A nanobody against a Bacillaceae MBL fold metallo-hydrolase

A protein surface made mostly of loops poses a mixed problem: a binder must cover exposed nonpolar side chains while accommodating the polar groups between them. This site on a Bacillaceae MBL fold metallo-hydrolase was such a surface, with aromatic and aliphatic residues lying among histidines, serines and charges. All structures and outcomes here were computed, and remain plausible predictions untested by experiment.

Target sequence: MKVKTYKDIEMINIAVHPIFQFMFVNLFYVDGLLIDSGPRLQKHKLSPIFRKWDIEQVAVTHHHSDHIGLAPWLMKHKNVQMYSSYPTQSEDKVFGAKSGWTTKANPFPNVIKTPKYRFHPISTPGHTPDHVSILEPNKGWLFSGDLYVTPYPKVFLKEESVSAYIESLKKIKTLDFDTLFCGHGGVIQNGKEMIGRKLNYLEKVRIEVLRLHELGYSDRAIVKKLFPKKARIEVWTFGSFSRLHLVRSCYQ

Starting nanobody: QVQLQESGGGLVQAGGSLRLSCAASGSSRIFPIMGWYRQAPGKQRELVAVIIPIGPMYADSVKGRFTISRDNAKNTVYLQMDSLRPEDTAVYYCNAVLFKGGLTDYWGQGTQVTVSS

Predicted starting complex, target first:
Amino acid sequence: MKVKTYKDIEMINIAVHPIFQFMFVNLFYVDGLLIDSGPRLQKHKLSPIFRKWDIEQVAVTHHHSDHIGLAPWLMKHKNVQMYSSYPTQSEDKVFGAKSGWTTKANPFPNVIKTPKYRFHPISTPGHTPDHVSILEPNKGWLFSGDLYVTPYPKVFLKEESVSAYIESLKKIKTLDFDTLFCGHGGVIQNGKEMIGRKLNYLEKVRIEVLRLHELGYSDRAIVKKLFPKKARIEVWTFGSFSRLHLVRSCYQ
Amino acid sequence: QVQLQESGGGLVQAGGSLRLSCAASGSSRIFPIMGWYRQAPGKQRELVAVIIPIGPMYADSVKGRFTISRDNAKNTVYLQMDSLRPEDTAVYYCNAVLFKGGLTDYWGQGTQVTVSS
Repeated sequence: MKVKTYKDIEMINIAVHPIFQFMFVNLFYVDGLLIDSGPRLQKHKLSPIFRKWDIEQVAVTHHHSDHIGLAPWLMKHKNVQMYSSYPTQSEDKVFGAKSGWTTKANPFPNVIKTPKYRFHPISTPGHTPDHVSILEPNKGWLFSGDLYVTPYPKVFLKEESVSAYIESLKKIKTLDFDTLFCGHGGVIQNGKEMIGRKLNYLEKVRIEVLRLHELGYSDRAIVKKLFPKKARIEVWTFGSFSRLHLVRSCYQ
Repeated sequence: QVQLQESGGGLVQAGGSLRLSCAASGSSRIFPIMGWYRQAPGKQRELVAVIIPIGPMYADSVKGRFTISRDNAKNTVYLQMDSLRPEDTAVYYCNAVLFKGGLTDYWGQGTQVTVSS
């Protein structure tokens, strides 16, 4: 676990699993606002830090367990306002017991106000339907959750959507920011350029996938032609992240 | 719906053995990560053993005494606990991780293991 400071922003970088450290996630704390709550399998490492921080508000970018992991703990042990766009039903299976945090969380306000800053939640689906990015336009800060991650993704989860990503990236490119605070990529100071690279890449991939599809190539043949190397995460997740999901998302 | 059902807990004398089982239902996919955690009264939940794609991993306190294994056809994970000690007394929880709608983990209800001297 690493803790870093960028201006007023504290970042925690932590592995999503305590033993199998194939993926890391970032969460951010600034001026009483916590953005994402980390992986719940790392609760023992995160909860002492959250006890020390004067957390008044929590913004959840999306429902994946490496971002919502300590939301129930924060609701129980801290007096916080919690914001989420995740629907209020059926969360108990994620936590193994009914926590109720999504039924007690609020919709995002138009502006999240802190003493120093004004944060604007922006719907940015693509990674998940409930995905929200958090913009501070006066500082040029975009807390992008999993909107960005990498400019050249080779694999998708089944629920990820190329079309939704493209629409969200186009919207974000028009906004006043220069620095990304990415849920997996860390701090990216040329953020608007990198958003543009991801947008161009996804547009090109979609065009080429559709072209090959119209020529009669199967989904698997398109994968072999465009993405011949299998990523380690595809193997390690037994195909939950897959090149096939990326190709298939282009048809939708 | 994914559901995890633990079994095999109980009361055992120090030096004895137990075999825990955890059957997963509600998913046709093989879980990339399955494991066991435990929580003693007044303590935090701690990792005991986990199976990841490259093999089993163990907490130092149980190495050489406990063995984790799985049967992917049955979506079931096992914990063979040998040379049990009173310090192993806890509620044992099954955990499974699936990448469905992101990284999603599931927990069982827990099974009590009590080791008497």

Numbering runs sequentially along each chain, not by an antibody scheme. All swaps were in the nanobody, and each variant was compared with the baseline, the best design up to that point.

The first variant combined Ile30Leu in CDR1 with Phe99Tyr in CDR3. Ile30 had touched target Phe238, while Phe99 lay against Phe22, Thr237, Ser240 and Phe241. The modelled interaction got stronger, and both swaps were kept. In a shifted pose, Leu30 still met Phe238, and Tyr99 exchanged Phe22 for Met23 and Leu157. Either swap could have improved the fit.

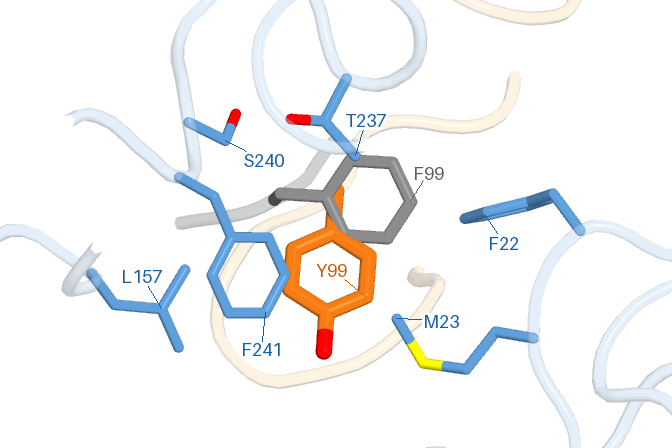
Phe99Tyr, old side chain gray and new orange, with target Phe22, Met23, Leu157 and Phe241 in blue. In every panel, a dashed line is a polar contact in that particular model; the text goes by what most predictions agree on, which may be fewer bonds.

Next came Met57Trp in CDR2 and Gly101Asn in CDR3. Met57 had rested on target Ile19, and Gly101 shared a backbone hydrogen bond with target Ser65. The pair was predicted to improve binding and entered the baseline. The Asn101 backbone bonded to His64 instead, while Trp57 stayed on Ile19, perhaps covering it better with its broad ring.

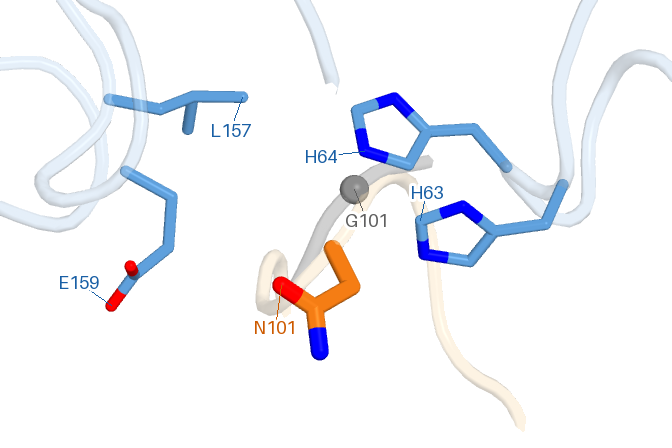
Gly101Asn beside target His63, His64, Leu157 and Glu159.

Pro32Glu and Leu103Val altered a CDR1 proline lying against target Thr237 and Phe238, and a CDR3 leucine against Val16 and Phe22. The modelled interaction became far weaker, and no reliable pose emerged. A charge beside an aromatic ring, or valine's shorter reach, may have been responsible.

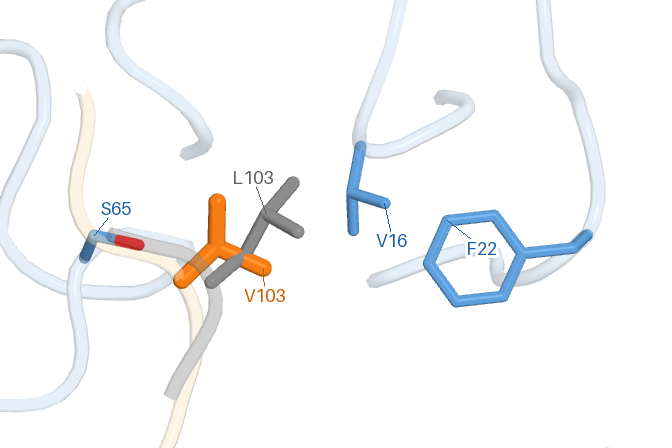
Leu103Val overlaid on the baseline pose, with target Val16, Phe22 and Ser65.

Within CDR1, Arg29Lys was paired with Pro32Asp. Arg29 had hydrogen-bonded to target Ser240, near the proline's partners. Predicted binding was greatly impaired, and the nanobody could not be placed with confidence. The recurrence of an acid at position 32 suggested a poor match there, without isolating it.

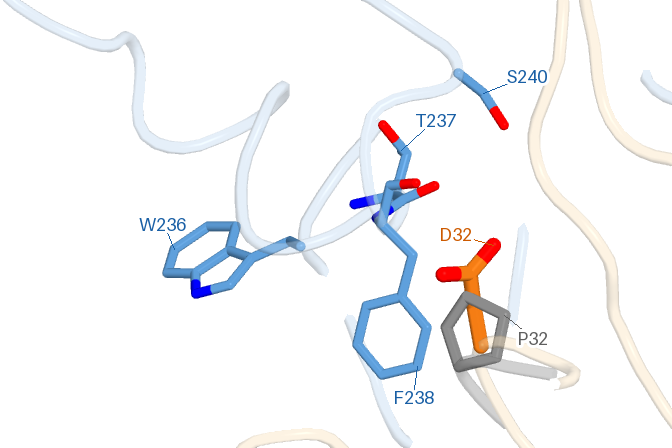
Pro32Asp overlaid on the baseline pose, with target Trp236, Thr237 and Phe238.

Tyr99Phe alone removed the hydroxyl from a ring touching target Met23, Leu157, Thr237, Ser240 and Phe241. This strengthened the modelled interaction and was retained. Phe99 met Phe22 and Thr237, and the backbone bond to Ser240 disappeared. The largely nonpolar surroundings probably preferred a plain ring, hinting that Leu30 had supplied the earlier gain.

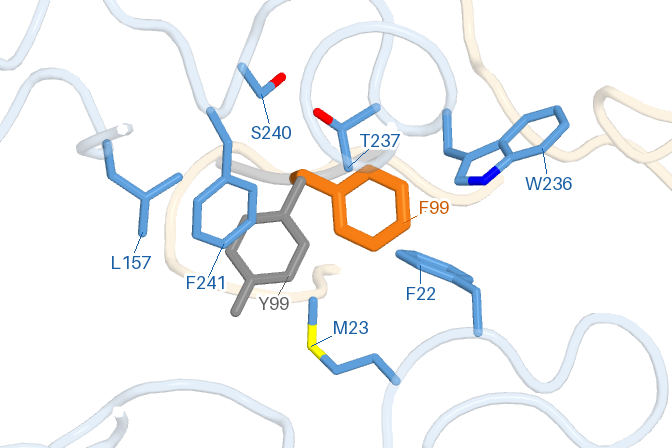
Tyr99Phe among target Phe22, Met23, Thr237 and Phe241.

Another variant joined Pro32Asn to Phe99Tyr. Both old residues had touched target Thr237, the proline also meeting Phe238 and the phenylalanine Phe22. The modelled interaction got weaker. Asn32 bonded to the target's Trp236 backbone and Tyr99 regained the Ser240 bond, but these may not have repaid the cost of stripping water from polar groups.

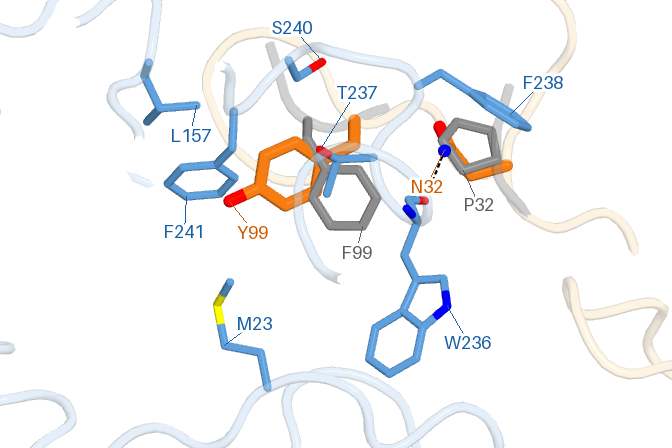
Phe99Tyr and Pro32Asn with target Trp236, Thr237, Phe238 and Ser240.

Trp57Met and Asn101Lys replaced the ring on target Ile19 and an amide that only grazed His63, His64, Ser65 and Glu159. Together they were predicted to impair binding severely. Met57 still touched Ile19 and Lys101 reached His63, but nanobody Pro53 left target Phe20. Thinner cover of this nonpolar loop was a possible cause, as was the added charge.

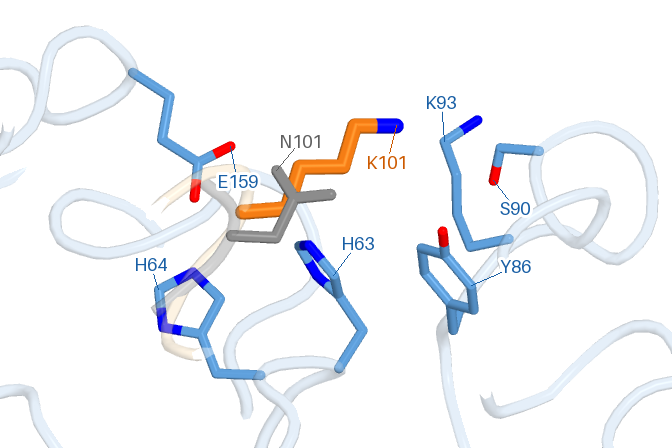
Asn101Lys with target His63, His64, Lys93 and Glu159.

Phe31Leu and Gly102Ser changed two lightly engaged residues, the first brushing target Phe238 and the second His64 and Leu157. Predicted binding improved, and both were carried forward. Leu31 had no lasting contact, whereas Ser102 lay against His64 and hydrogen-bonded to the side chain and backbone of target Ser65. That polar fit made serine the likelier contributor, although it was not tested alone.

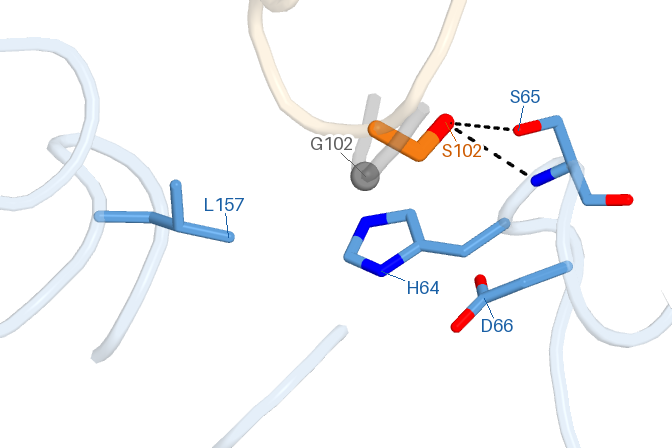
Gly102Ser beside target His64, Ser65 and Asp66.

Ile52Asp and Leu103Thr put polar groups where the CDR2 isoleucine had covered target Ile19 and Phe20, and the leucine Val16 and Phe22. A much weaker modelled interaction resulted, with no dependable pose. Both target patches had presumably lost the hydrocarbon partners that suited them.

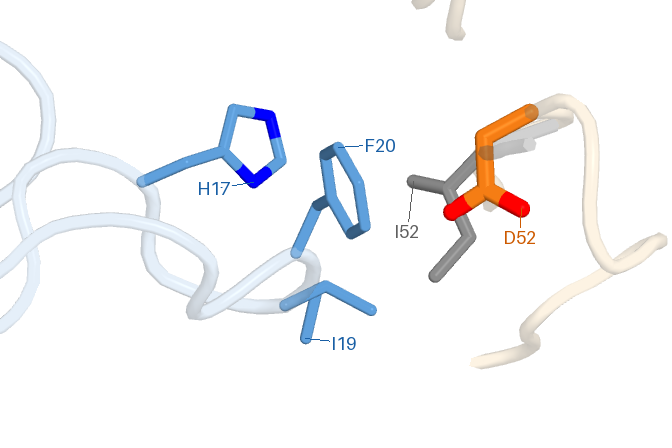
Ile52Asp overlaid on the baseline pose, with target His17, Ile19 and Phe20.

Leu103Pro changed only that leucine, whose backbone also bonded to target Ser65. The swap was predicted to impair binding greatly. Proline kept the bond and the Val16 contact, but met Met23 and Asp66 in place of Phe22, and neighbouring Ser102 sat less closely on Ser65. Leucine's reach to the aromatic ring, or its freer backbone, seemed important.

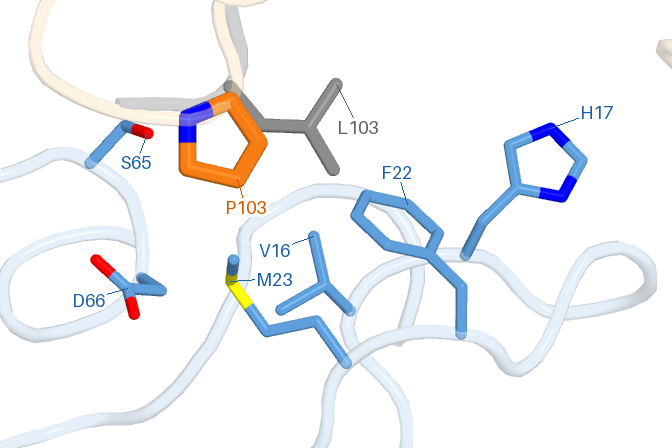
Leu103Pro among target Val16, Phe22, Met23, Ser65 and Asp66.

Arg29Met accompanied Ile52Tyr. By then the arginine only skimmed target Phe238 and Ser240, while the isoleucine sat on Ile19 and Phe20. The modelled interaction weakened sharply. Neither new residue held a contact, and nanobody Pro53 lost target Phe20 and Trp236, suggesting that tyrosine's bulk had unseated CDR2.

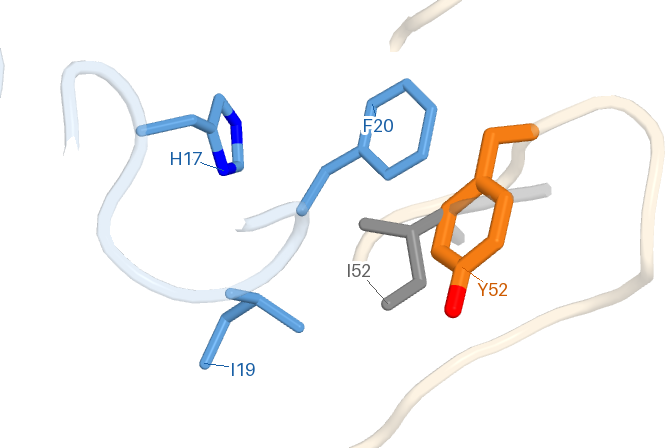
Ile52Tyr with target His17, Ile19 and Phe20.

Ser102Arg and Asp105Asn replaced the serine bonded to target Ser65 and a CDR3 aspartate that formed a salt bridge with target Arg40. Binding was predicted to suffer greatly, and the pose was unresolved. Arginine may have been too large for the serine's place, and a neutral amide could not have preserved the charge pair.

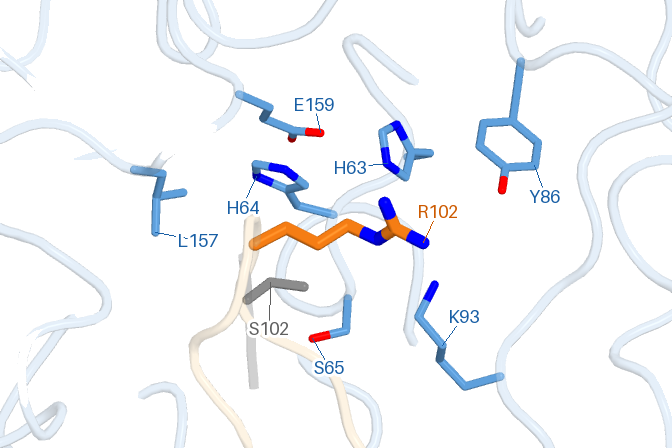
Ser102Arg overlaid on the baseline pose, with target His63, His64 and Ser65.

Trp57Met was then made alone, at the contact with target Ile19. The modelled interaction got far weaker. The nanobody adopted a different pose, with Met57 on target Phe238. Tryptophan therefore appeared to help fix the orientation, and its loss might also have explained the earlier result with Asn101Lys.

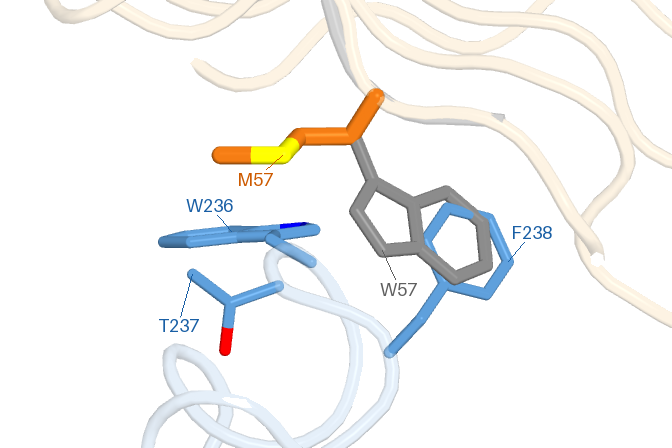
Trp57Met with target Trp236, Thr237 and Phe238, the baseline nanobody overlaid on the variant's pose.

In CDR3, Val97Ser was combined with Leu103Arg. The valine had marginal contact with target His17 and Leu41, and the leucine lay on Val16 and Phe22. Predicted binding fell steeply, leaving no trustworthy pose. A long, charged side chain on the leucine's nonpolar patch was the more probable cause.

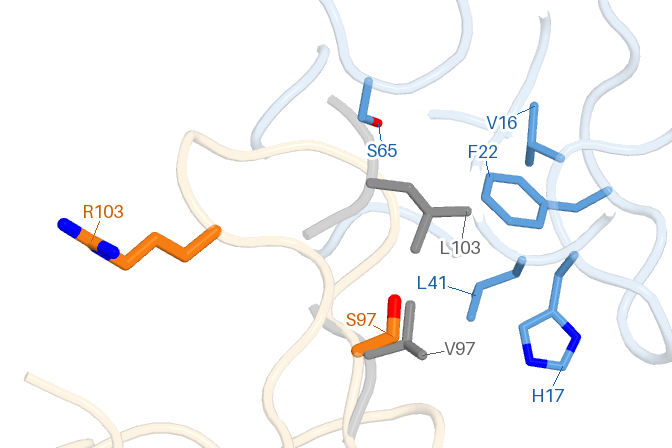
Leu103Arg and Val97Ser overlaid on the baseline pose, with target Val16, His17, Phe22 and Leu41.

Ile52Phe and Val97Tyr introduced rings for the isoleucine on target Ile19 and Phe20 and the valine near Leu41. These made the modelled interaction much weaker. Phe52 touched His17, Ile19 and Phe20, and Tyr97 met Leu41, but the pose shifted, separating nanobody Val50 from Ile19 and Pro53 from Phe20. The larger residues apparently fitted at their neighbours' expense.

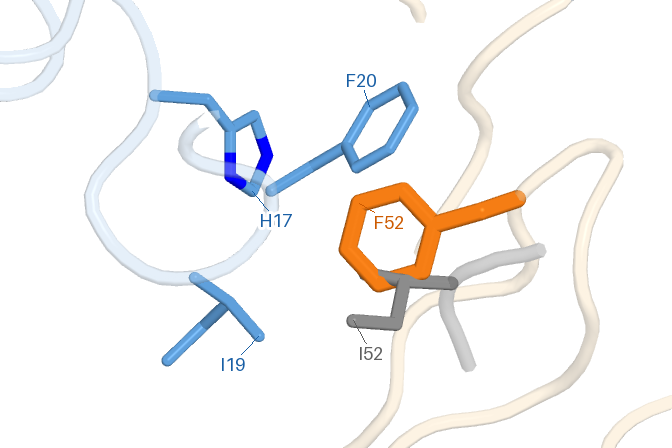
Ile52Phe with target His17, Ile19 and Phe20.

Pro32Trp and Asp105Leu replaced the proline on target Phe238 and the aspartate on Arg40 and Leu41. The combination was predicted to impair binding. Trp32 spread across Phe20, Phe22, Trp236 and Phe238, while Leu105 touched Arg40, Leu41 and Val94. The wider contact probably failed to offset the lost salt bridge and losses elsewhere, including nanobody Pro53 on target Trp236.

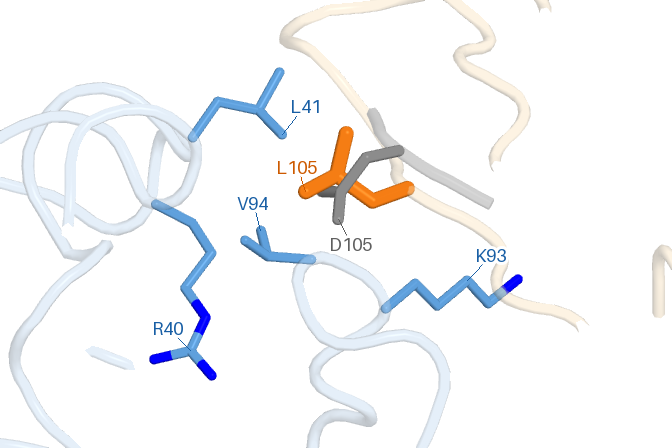
Asp105Leu with target Arg40, Leu41 and Val94.

The best design overall carried Ile30Leu, Phe31Leu, Met57Trp, Gly101Asn and Gly102Ser. Its interface was confidently modelled, and its predicted binding was far stronger than at the start.

Final nanobody: QVQLQESGGGLVQAGGSLRLSCAASGSSRLLPIMGWYRQAPGKQRELVAVIIPIGPWYADSVKGRFTISRDNAKNTVYLQMDSLRPEDTAVYYCNAVLFKNSLTDYWGQGTQVTVSS

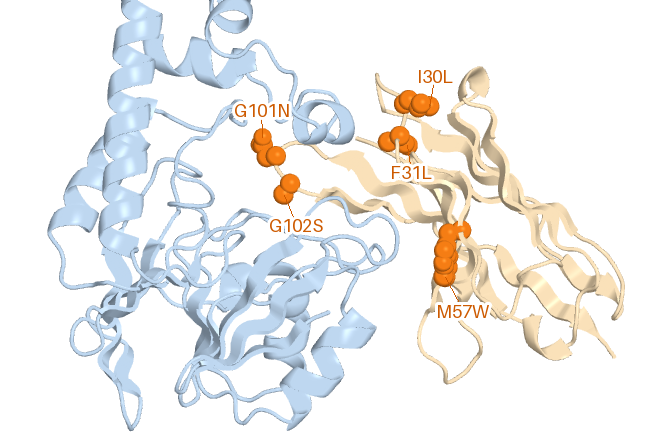
The final complex, target pale blue and nanobody pale orange, with side chains changed from the start as orange spheres.

The predictions favored closely fitted nonpolar cover for the target loop from Val16 to Met23: a broad Trp57 on Ile19, an aliphatic Ile52 on Ile19 and Phe20, Leu103 on Val16 and Phe22, and Phe99 between Phe22 and Phe241. Single swaps supported the choices at nanobody positions 57, 99 and 103. Paired swaps pointed, less certainly, to Ile52, a compact Pro32 on target Phe238, a small hydroxyl at 102 for target Ser65, and an acid at 105 for target Arg40. The predictions disfavored variants with charged or polar residues at 32, 52 or 103, rings at 52, proline at 103, or no salt bridge from 105, even when new contacts appeared.